Editing a nanobody against a 2Fe-2S domain protein

The target is a 2Fe-2S iron-sulfur cluster binding domain-containing protein from the Terrabacteria group: MAPKAGNDRLYQVVFDLPGGARTIEIGGDEFLLDAARRAGIKLPSLCERGWCCTCAVKVLSGTIDQSASLRYYEEDRRAGFALICTGRPRSDLSLRPGAVEEMRAHRDTSHLPVPRGTRAPHITSLPEQPS

The starting nanobody, numbered sequentially rather than by an antibody scheme, is: QVQLQESGGGLVQAGGSLRLSCAVSGSSISFLYMGWYRQAPGKQREFVASIDSGGITNYRDSVKGRFTISRDNAKNTVYLQMNSLKPEDTAVYYCNALFEDPDDPDYFELYWGQGTQVTVSS

Modelled complex:
């Protein structure tokens, strides 16, 4: 039995940042947040489980696989949002980061859960990434 | 207060196997969304595997078919069976728990363990 090649294609991903757009190549088996971090692009994150919406981006163009996300709904995809901590590219992408408040407003309007954050000041482990 | 303690790390040769354990206190794992993350020196942490409260699993693509997350509710413990280990799997492995309050689904708590070192020699 030959190993099946995963999604080894490289995609052009544009991050539309306040200081100017950054374009990087990201593999189809990579999480978008991980790849951005390797390129020195600082982006918001907290839970890194595809739940809390902190890593939300607006998808300006392209498609993203969200199957690793704990709480990602079809309504989110249709409204043009993605959670990049657990999202993998499936096409070339153009993304606008920093969309957490827009995504929360969308969740509220759609009668979907609106994560308000965490109250766990005693959670120990890896340092939080600055936003 | 939920607390997580990882164990089972160590030194192993490439191609070998290890089983990590995450013992949980302060809550039943049946109410928790459990996961494993890892961080290599000088790199940012990355997702490895998760198991939700209903038992549904997810994996990072690079570990699919090699790693298996499981749980034992009687022992209140989550496991990561790691087979066919490669040097690139070398990292500190962290257990992670997310609690979703059933009475307030907008709220969550996030807990991390202390980590256990896995070193895979070539």
């Amino acid at each position: 039995m030959a190993p099946k090649a995963g999604n080894d294609r490289l995609y052009q991903v544009v991050f539309d940042l306040p200081g100017g757009a950054r374009t990087i190549e990201i593999g189809g088996d990579e999480f978008l947040l991980d790849a951005a971090r390797r390129a020195g692009i600082k982006l918001p994150s907290l839970c890194e489980r595809g739940w809390c919406c902190t890593c939300a981006v607006k998808v300006l163009s392209g498609t993203i696989d969200q199957s690793a996300s704990l709480r990602y709904y079809e309504e989110d995809r249709r409204a043009g949002f993605a959670l990049i901590c657990t999202g993998r590219p499936r096409s070339d992408l153009s993304l606008r980061p920093g969309a957490v408040e827009e995504m929360r407003a969308h969740r509220d309007t759609s009668h979907l859960p609106v994560p308000r954050g965490t109250r766990a000041p005693h959670i120990t482990s890896l340092p939080e990434q600055p936003s | 207060q939920v607390q997580l303690q990882e164990s089972g790390g160590g030194l192993v040769q490439a191609g070998g196997s290890l089983r990590l354990s995450c013992a949980v206190s302060g809550s039943s794992i049946s109410f928790l969304y459990m996961g494993w993350y890892r961080q290599a020196p000088g790199k940012q942490r990355e997702f490895v595997a998760s198991i939700d409260s209903g038992g549904i699993t997810n994996y990072r693509d690079s570990v699919k078919g090699r790693f298996t997350i499981s749980r034992d509710n009687a022992k209140n413990t989550v496991y990561l069976q790691m087979n066919s280990l490669k040097p690139e799997d070398t990292a500190v492995y962290y257990c992670n728990a997310l609690f979703e309050d059933p009475d307030d689904p907008d709220y969550f708590e996030l807990y991390w363990g202390q980590g256990t070192q896995v070193t895979v020699s070539s």

Every structure and every change in binding here comes from computation, not measurement.

1. Problem: What does p.Tyr59His/p.Glu109Ile do to the starting binder? Solution: The pair is predicted to be harmless, with no real gain. Binder position 59 loses its backbone hydrogen bond to target Arg88, CDR3 position 109 now only grazes target Arg119, and the pose shifts. Those contacts seem dispensable here. The starting sequence remains the working design.

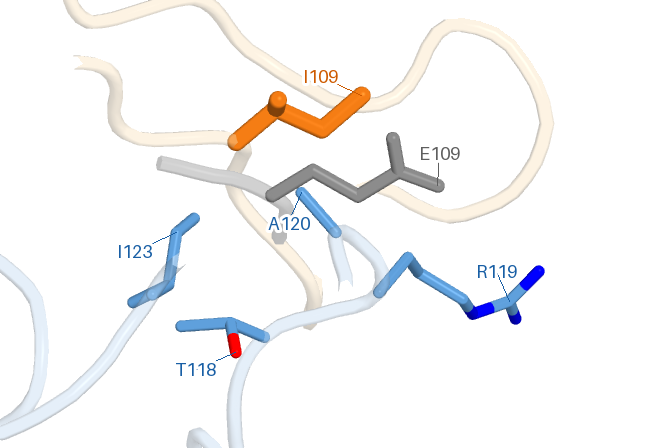
p.Glu109Ile near target Thr118, Arg119 and Ile123, with the old side chain gray, the new one orange and the target blue. Only one of the repeated predictions is pictured each time, with dashes for its possible hydrogen bonds; the discussion ignores those that don't recur across predictions.

2. Problem: How does p.Tyr33His/p.Asp52Arg/p.Asn58Ile fare? Solution: It is predicted to be highly advantageous and becomes the working design. In CDR2, Asp52 had no stable contact, whereas Arg52 hydrogen-bonds to the backbone of target Ala68 and Ser69 and rests against Leu70. A long hydrogen-bond donor plausibly suits this loop's carbonyls. Binder Ile58 keeps the contact with target Ala68, while His33, in CDR1, stays against target Leu70 but loses tyrosine's bond to Arg71. No edit can take sole credit.

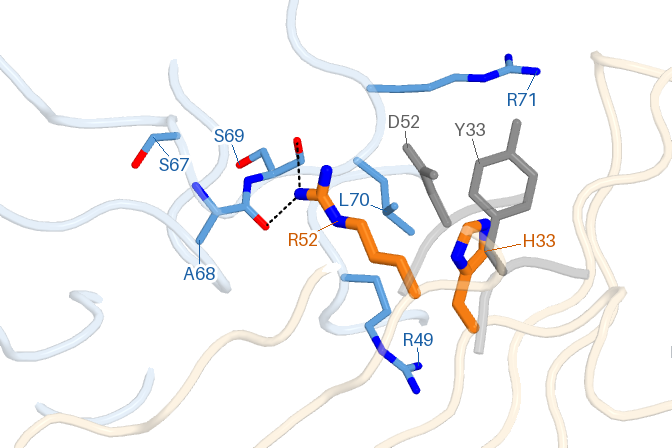
p.Tyr33His and p.Asp52Arg beside target Arg49 and Ser67 through Arg71.

3. Problem: What follows from p.Gly35Trp/p.Phe108Gly? Solution: The exchange is predicted to be helpful and is kept. In CDR1, Trp35 lies against target Arg49, which glycine hardly reached, and aromatic rings generally pair well with arginine. Binder Gly108 gives up phenylalanine's packing around target Cys47 and Trp51 but retains backbone bonds to Gly117 and Arg119. The pose shifts, and binder Arg60 gains a salt bridge to target Asp29. The new contacts may outweigh the lost ring.

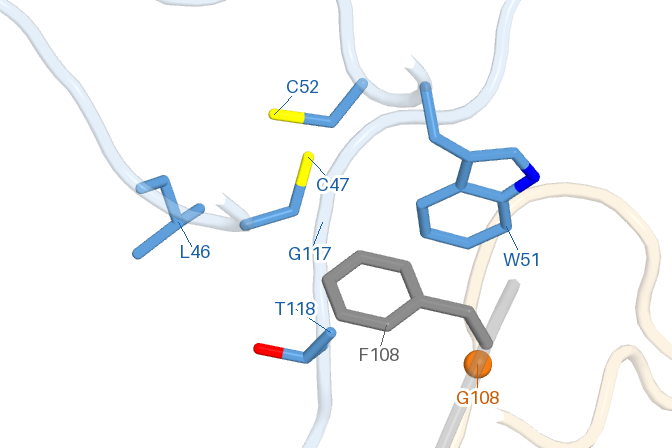
p.Phe108Gly with target Leu46, Cys47, Trp51, Cys52, Gly117 and Thr118.

4. Problem: What happens with p.Arg52Asp/p.Glu100Arg? Solution: These charge reversals are predicted to be severely damaging and are dropped. No reliable complex emerges. Binder Arg52 had bonded to the target's backbone, while Glu100, in CDR3, had hydrogen-bonded to target Trp51 and formed a salt bridge with Arg71. An arginine facing Arg71 would probably be repelled.

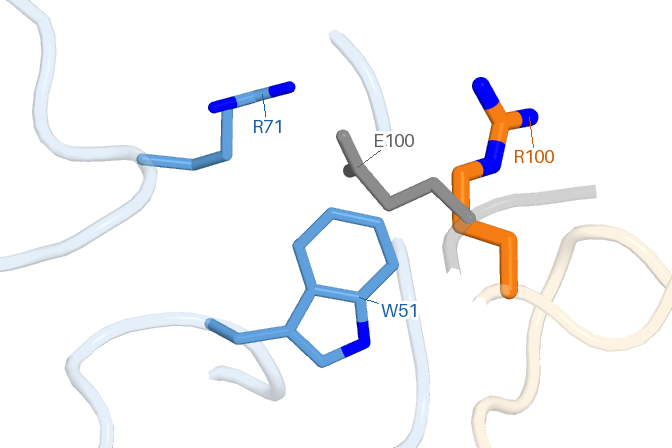
p.Glu100Arg beside target Trp51 and Arg71.

5. Problem: What is the effect of p.Phe31Asn/p.Ile56Arg/p.Phe99Trp/p.Leu110Met? Solution: The set is predicted to be advantageous and joins the working design. In CDR2, Arg56 bonds to the backbone of target Ser67 as binder Arg52 lets go of it; Ile56 had no lasting contact. Flexible Met110, in CDR3, touches target Cys47 and Arg49, where leucine touched Arg49 and Thr118. Binder positions 31 and 99 make no consistent contact before or after, so 56 and 110 are the likelier contributors.

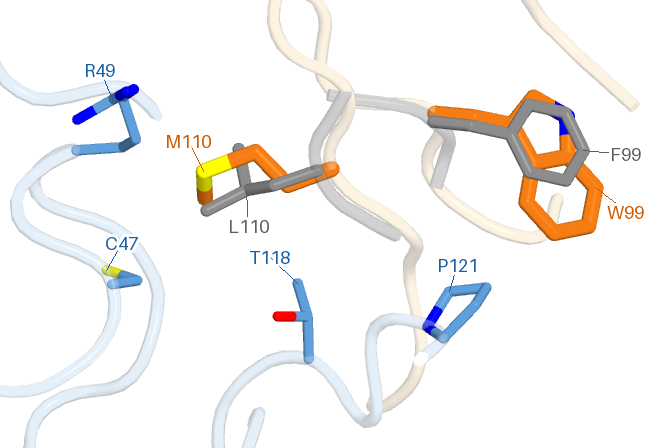
p.Leu110Met and p.Phe99Trp with target Cys47, Arg49, Thr118 and Pro121.

6. Problem: Where does p.Ile58Thr/p.Glu109Gln lead? Solution: It is predicted to be very harmful and is discarded, with no dependable pose to inspect. Binder Ile58 had nestled against target Ser67 and Ala68, while Glu109 only brushed target Thr118. Lost nonpolar surface at 58 is a possible cause, although polar asparagine held that place in the starting complex.

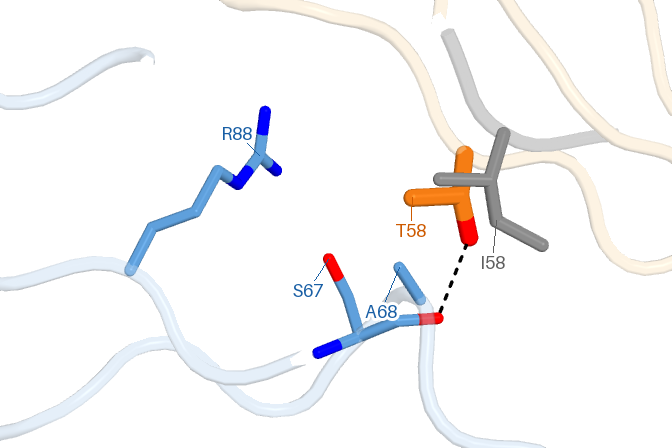
p.Ile58Thr near target Ser67, Ala68 and Arg88.

7. Problem: What comes of the CDR3 edits p.Asn96Ser/p.Asp106Thr? Solution: Together they are predicted to be helpful, and both carry forward. The smaller Ser96 preserves the hydrogen bond to target Arg49, and binder Leu98 gains contact with that arginine, perhaps having more room. Binder Thr106 stays against target Val114, trading aspartate's bond to that residue's backbone, and its contact with Pro115, for a backbone-to-backbone bond with Arg116.

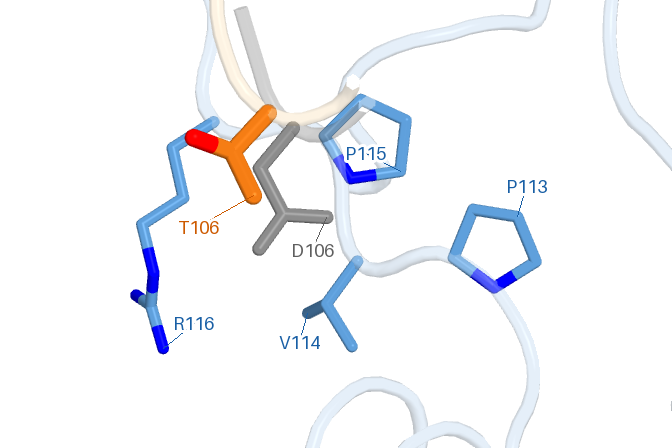
p.Asp106Thr alongside target Pro113 through Arg116.

8. Problem: How does the binder respond to p.His33Tyr/p.Arg56Thr? Solution: The combination is predicted to be strongly damaging and is not kept. Binder Tyr33 regains its hydrogen bond to target Arg71, but the short Thr56 loses arginine's bond to target Ser67. Binder Arg52 picks up Ser67, while Leu98 slips off target Arg49. Added hydrogen bonds evidently do not guarantee a better prediction.

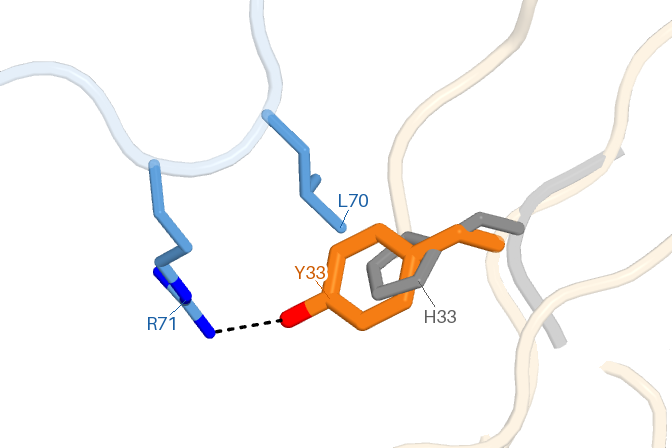
p.His33Tyr beside target Leu70 and Arg71.

9. Problem: What about p.Arg56Tyr/p.Glu100Leu? Solution: This mutant is predicted to be very harmful, so the working design stands. Binder Tyr56 finds no stable partner in place of target Ser67. Binder Leu100 touches target Trp51 and Leu70 but cannot supply glutamate's hydrogen bond to Trp51 or salt bridge to Arg71. Nonpolar contact seems a poor substitute, though the loss of Arg56 may share the blame.

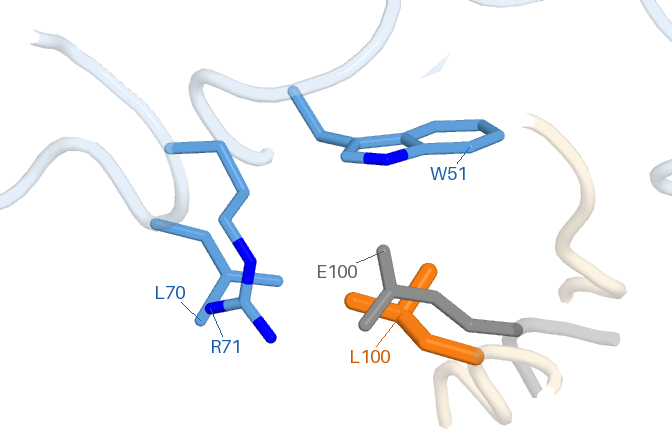
p.Glu100Leu among target Trp51, Leu70 and Arg71.

10. Problem: What does p.Ile58Leu/p.Tyr111Lys bring? Solution: The pair is predicted to be severely damaging and is set aside. The modelled binder finds no convincing placement. Its Ile58 had met target Ala68, and Tyr111, in CDR3, had covered target Ile123. Charged lysine is probably a poor partner for that hydrophobic residue, and leucine's different branching may also matter.

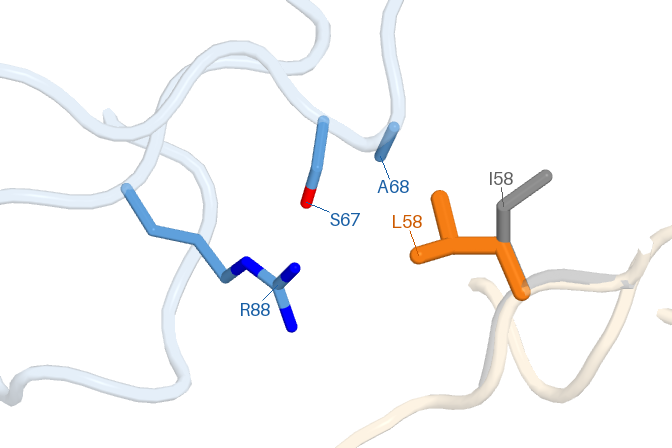
p.Ile58Leu laid onto the earlier pose, near target Ser67, Ala68 and Arg88.

11. Problem: What results from p.His33Tyr/p.Trp35Gly/p.Ser96Asn/p.Met110Leu? Solution: These returns to starting residues are predicted to be highly harmful and are rejected. Binder Asn96 still bonds to target Arg49, and Tyr33 bonds to target Arg71 and the Arg49 backbone. However, Gly35 scarcely reaches Arg49, Leu110 leaves it while touching target Leu46 and Cys47, and binder Arg60 loses its salt bridge to target Asp29. Uncovering Arg49 is a plausible cost.

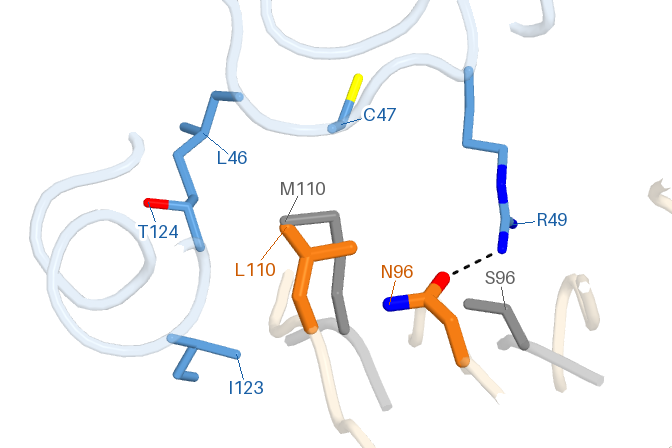
p.Met110Leu and p.Ser96Asn with target Leu46, Cys47, Arg49, Ile123 and Thr124.

12. Problem: How does p.Arg52Leu/p.Asp104Trp compare? Solution: It is predicted to be harmful and is not adopted. Binder Leu52 still rests against target Leu70, but its side chain cannot bond to the Ala68 backbone as arginine did. CDR3 position 104 has no persistent contact either way, so the missing bond is the likelier explanation.

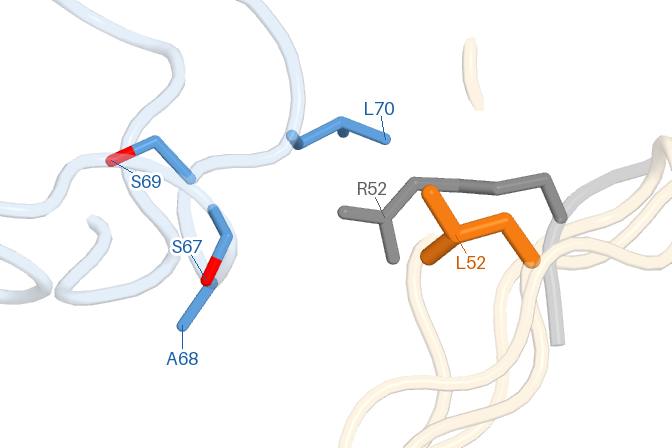
p.Arg52Leu beside target Ser67 through Leu70.

13. Problem: What is the result of p.His33Pro/p.Ser96Thr/p.Leu98Glu? Solution: The trio is predicted to be deeply damaging and is dropped, leaving no trustworthy pose. Binder His33 had touched target Leu70, Ser96 had bonded to target Arg49, and Leu98 had sat among target Arg49, Trp51 and Leu70. Glutamate may be costly to bury there, proline may distort CDR1, and threonine may crowd Arg49.

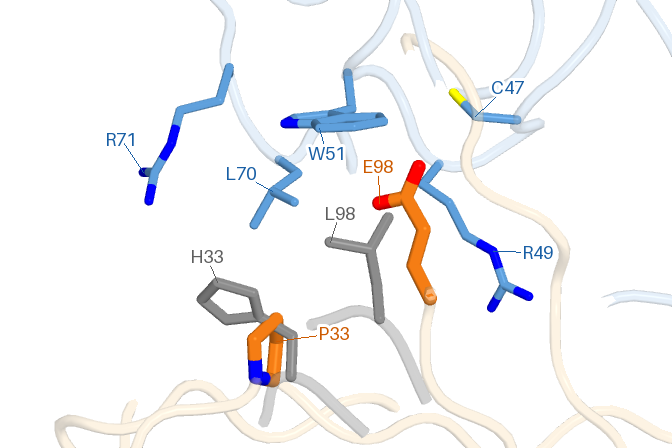
p.Leu98Glu and p.His33Pro laid onto the earlier pose, with target Arg49, Trp51, Leu70 and Arg71.

14. Problem: How does CDR3 take p.Asp101Asn/p.Pro105Ile/p.Glu109Asp/p.Met110Phe? Solution: The set is predicted to be very harmful and is discarded, again without a credible complex. Of the replaced binder residues, only Met110 had substantial contacts, with target Cys47 and Arg49. Rigid phenylalanine may not fit there, or losing Pro105 may reshape the loop.

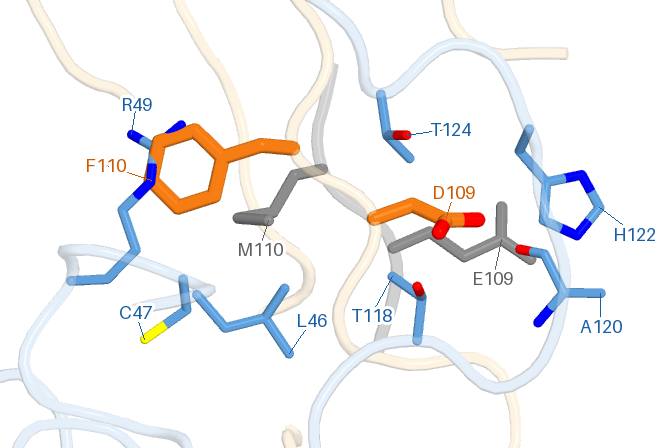
p.Met110Phe and p.Glu109Asp laid onto the earlier pose, near target Cys47, Arg49 and Thr118.

15. Problem: What does p.Trp35Asp/p.Tyr107Leu/p.Met110Gln do? Solution: It is predicted to be severely damaging and is not kept. Binder Asp35 forms a salt bridge with target Arg49, but the tryptophan ring is gone and binder Tyr37 loses its hold on that arginine. Gln110 also leaves Arg49, bonding to target Thr118 and the Cys47 backbone, while Leu107 meets target Arg116 instead of Arg119. Enclosing Arg49 may matter more than pairing its charge.

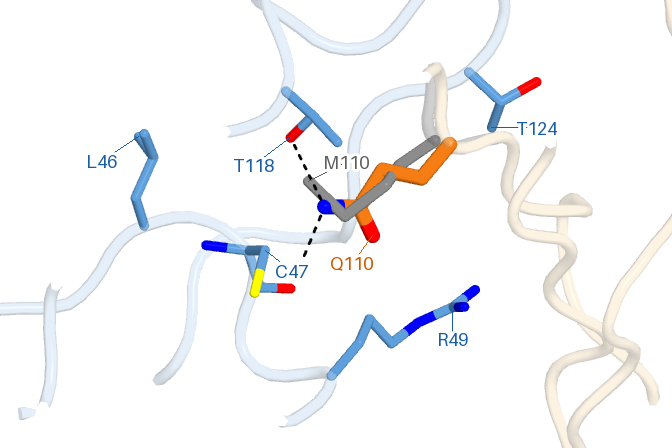
p.Met110Gln with target Leu46, Cys47, Arg49, Thr118 and Thr124.

16. Problem: What follows from p.Arg56Leu/p.Leu98Val/p.Glu100Asp? Solution: The mutant is predicted to be strongly harmful and is rejected, with its placement unresolved. Binder Leu56 cannot reproduce arginine's bond to target Ser67. Val98 and Asp100 keep their predecessors' chemistry but are shorter, and may fail to reach target Trp51 and Arg71.

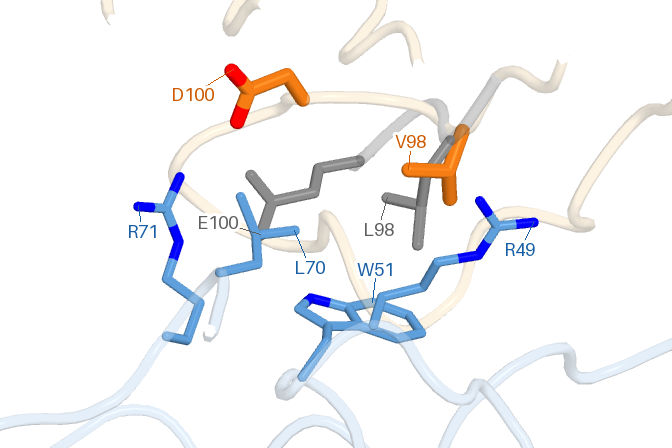
p.Leu98Val and p.Glu100Asp laid onto the earlier pose, with target Arg49, Trp51, Leu70 and Arg71.

The best design is mutant 7, which carries the edits of mutants 2, 3 and 5 as well as its own. It has a confidently modelled interface and is predicted to be a large improvement on the start: QVQLQESGGGLVQAGGSLRLSCAVSGSSISNLHMWWYRQAPGKQREFVASIRSGGRTIYRDSVKGRFTISRDNAKNTVYLQMNSLKPEDTAVYYCSALWEDPDDPTYGEMYWGQGTQVTVSS

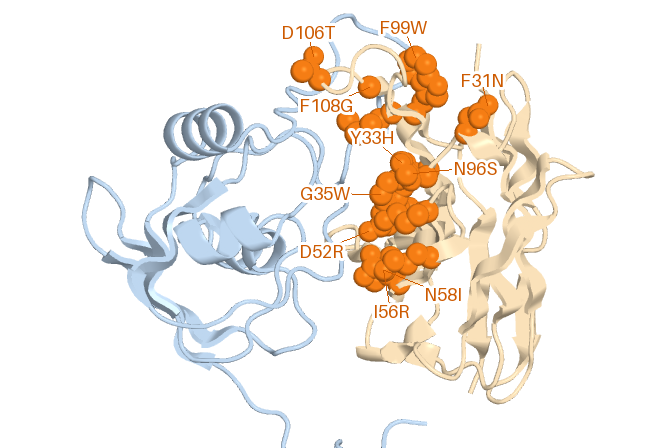
The final complex, with the target pale blue, the binder pale orange and the changed side chains as orange spheres.

What does this target want? Because edits came in groups, each preference is an inference. The predictions favor surrounding target Arg49 with aromatic binder residues Trp35 and Tyr37, nonpolar Leu98 and Met110, and a small hydrogen-bonding Ser96. Along the target's Ser67 to Leu70 loop, they favor long donors, Arg52 and Arg56, with Ile58 and His33 making close contact. Beside target Trp51 and Arg71, they favor a full-length acid, Glu100.

At the edges, the favored design sets binder Thr106, Tyr107 and Tyr111 against target Val114, Arg119 and Ile123, respectively. Its framework Arg60 and Asp61 pair with target Asp29 and Arg88, although neither was edited. The predictions argue against acids at binder positions 35 and 98, lysine at 111, replacing either CDR2 arginine or Ile58, swapping Met110 for a polar or rigid residue, and shortening, neutralizing or reversing Glu100.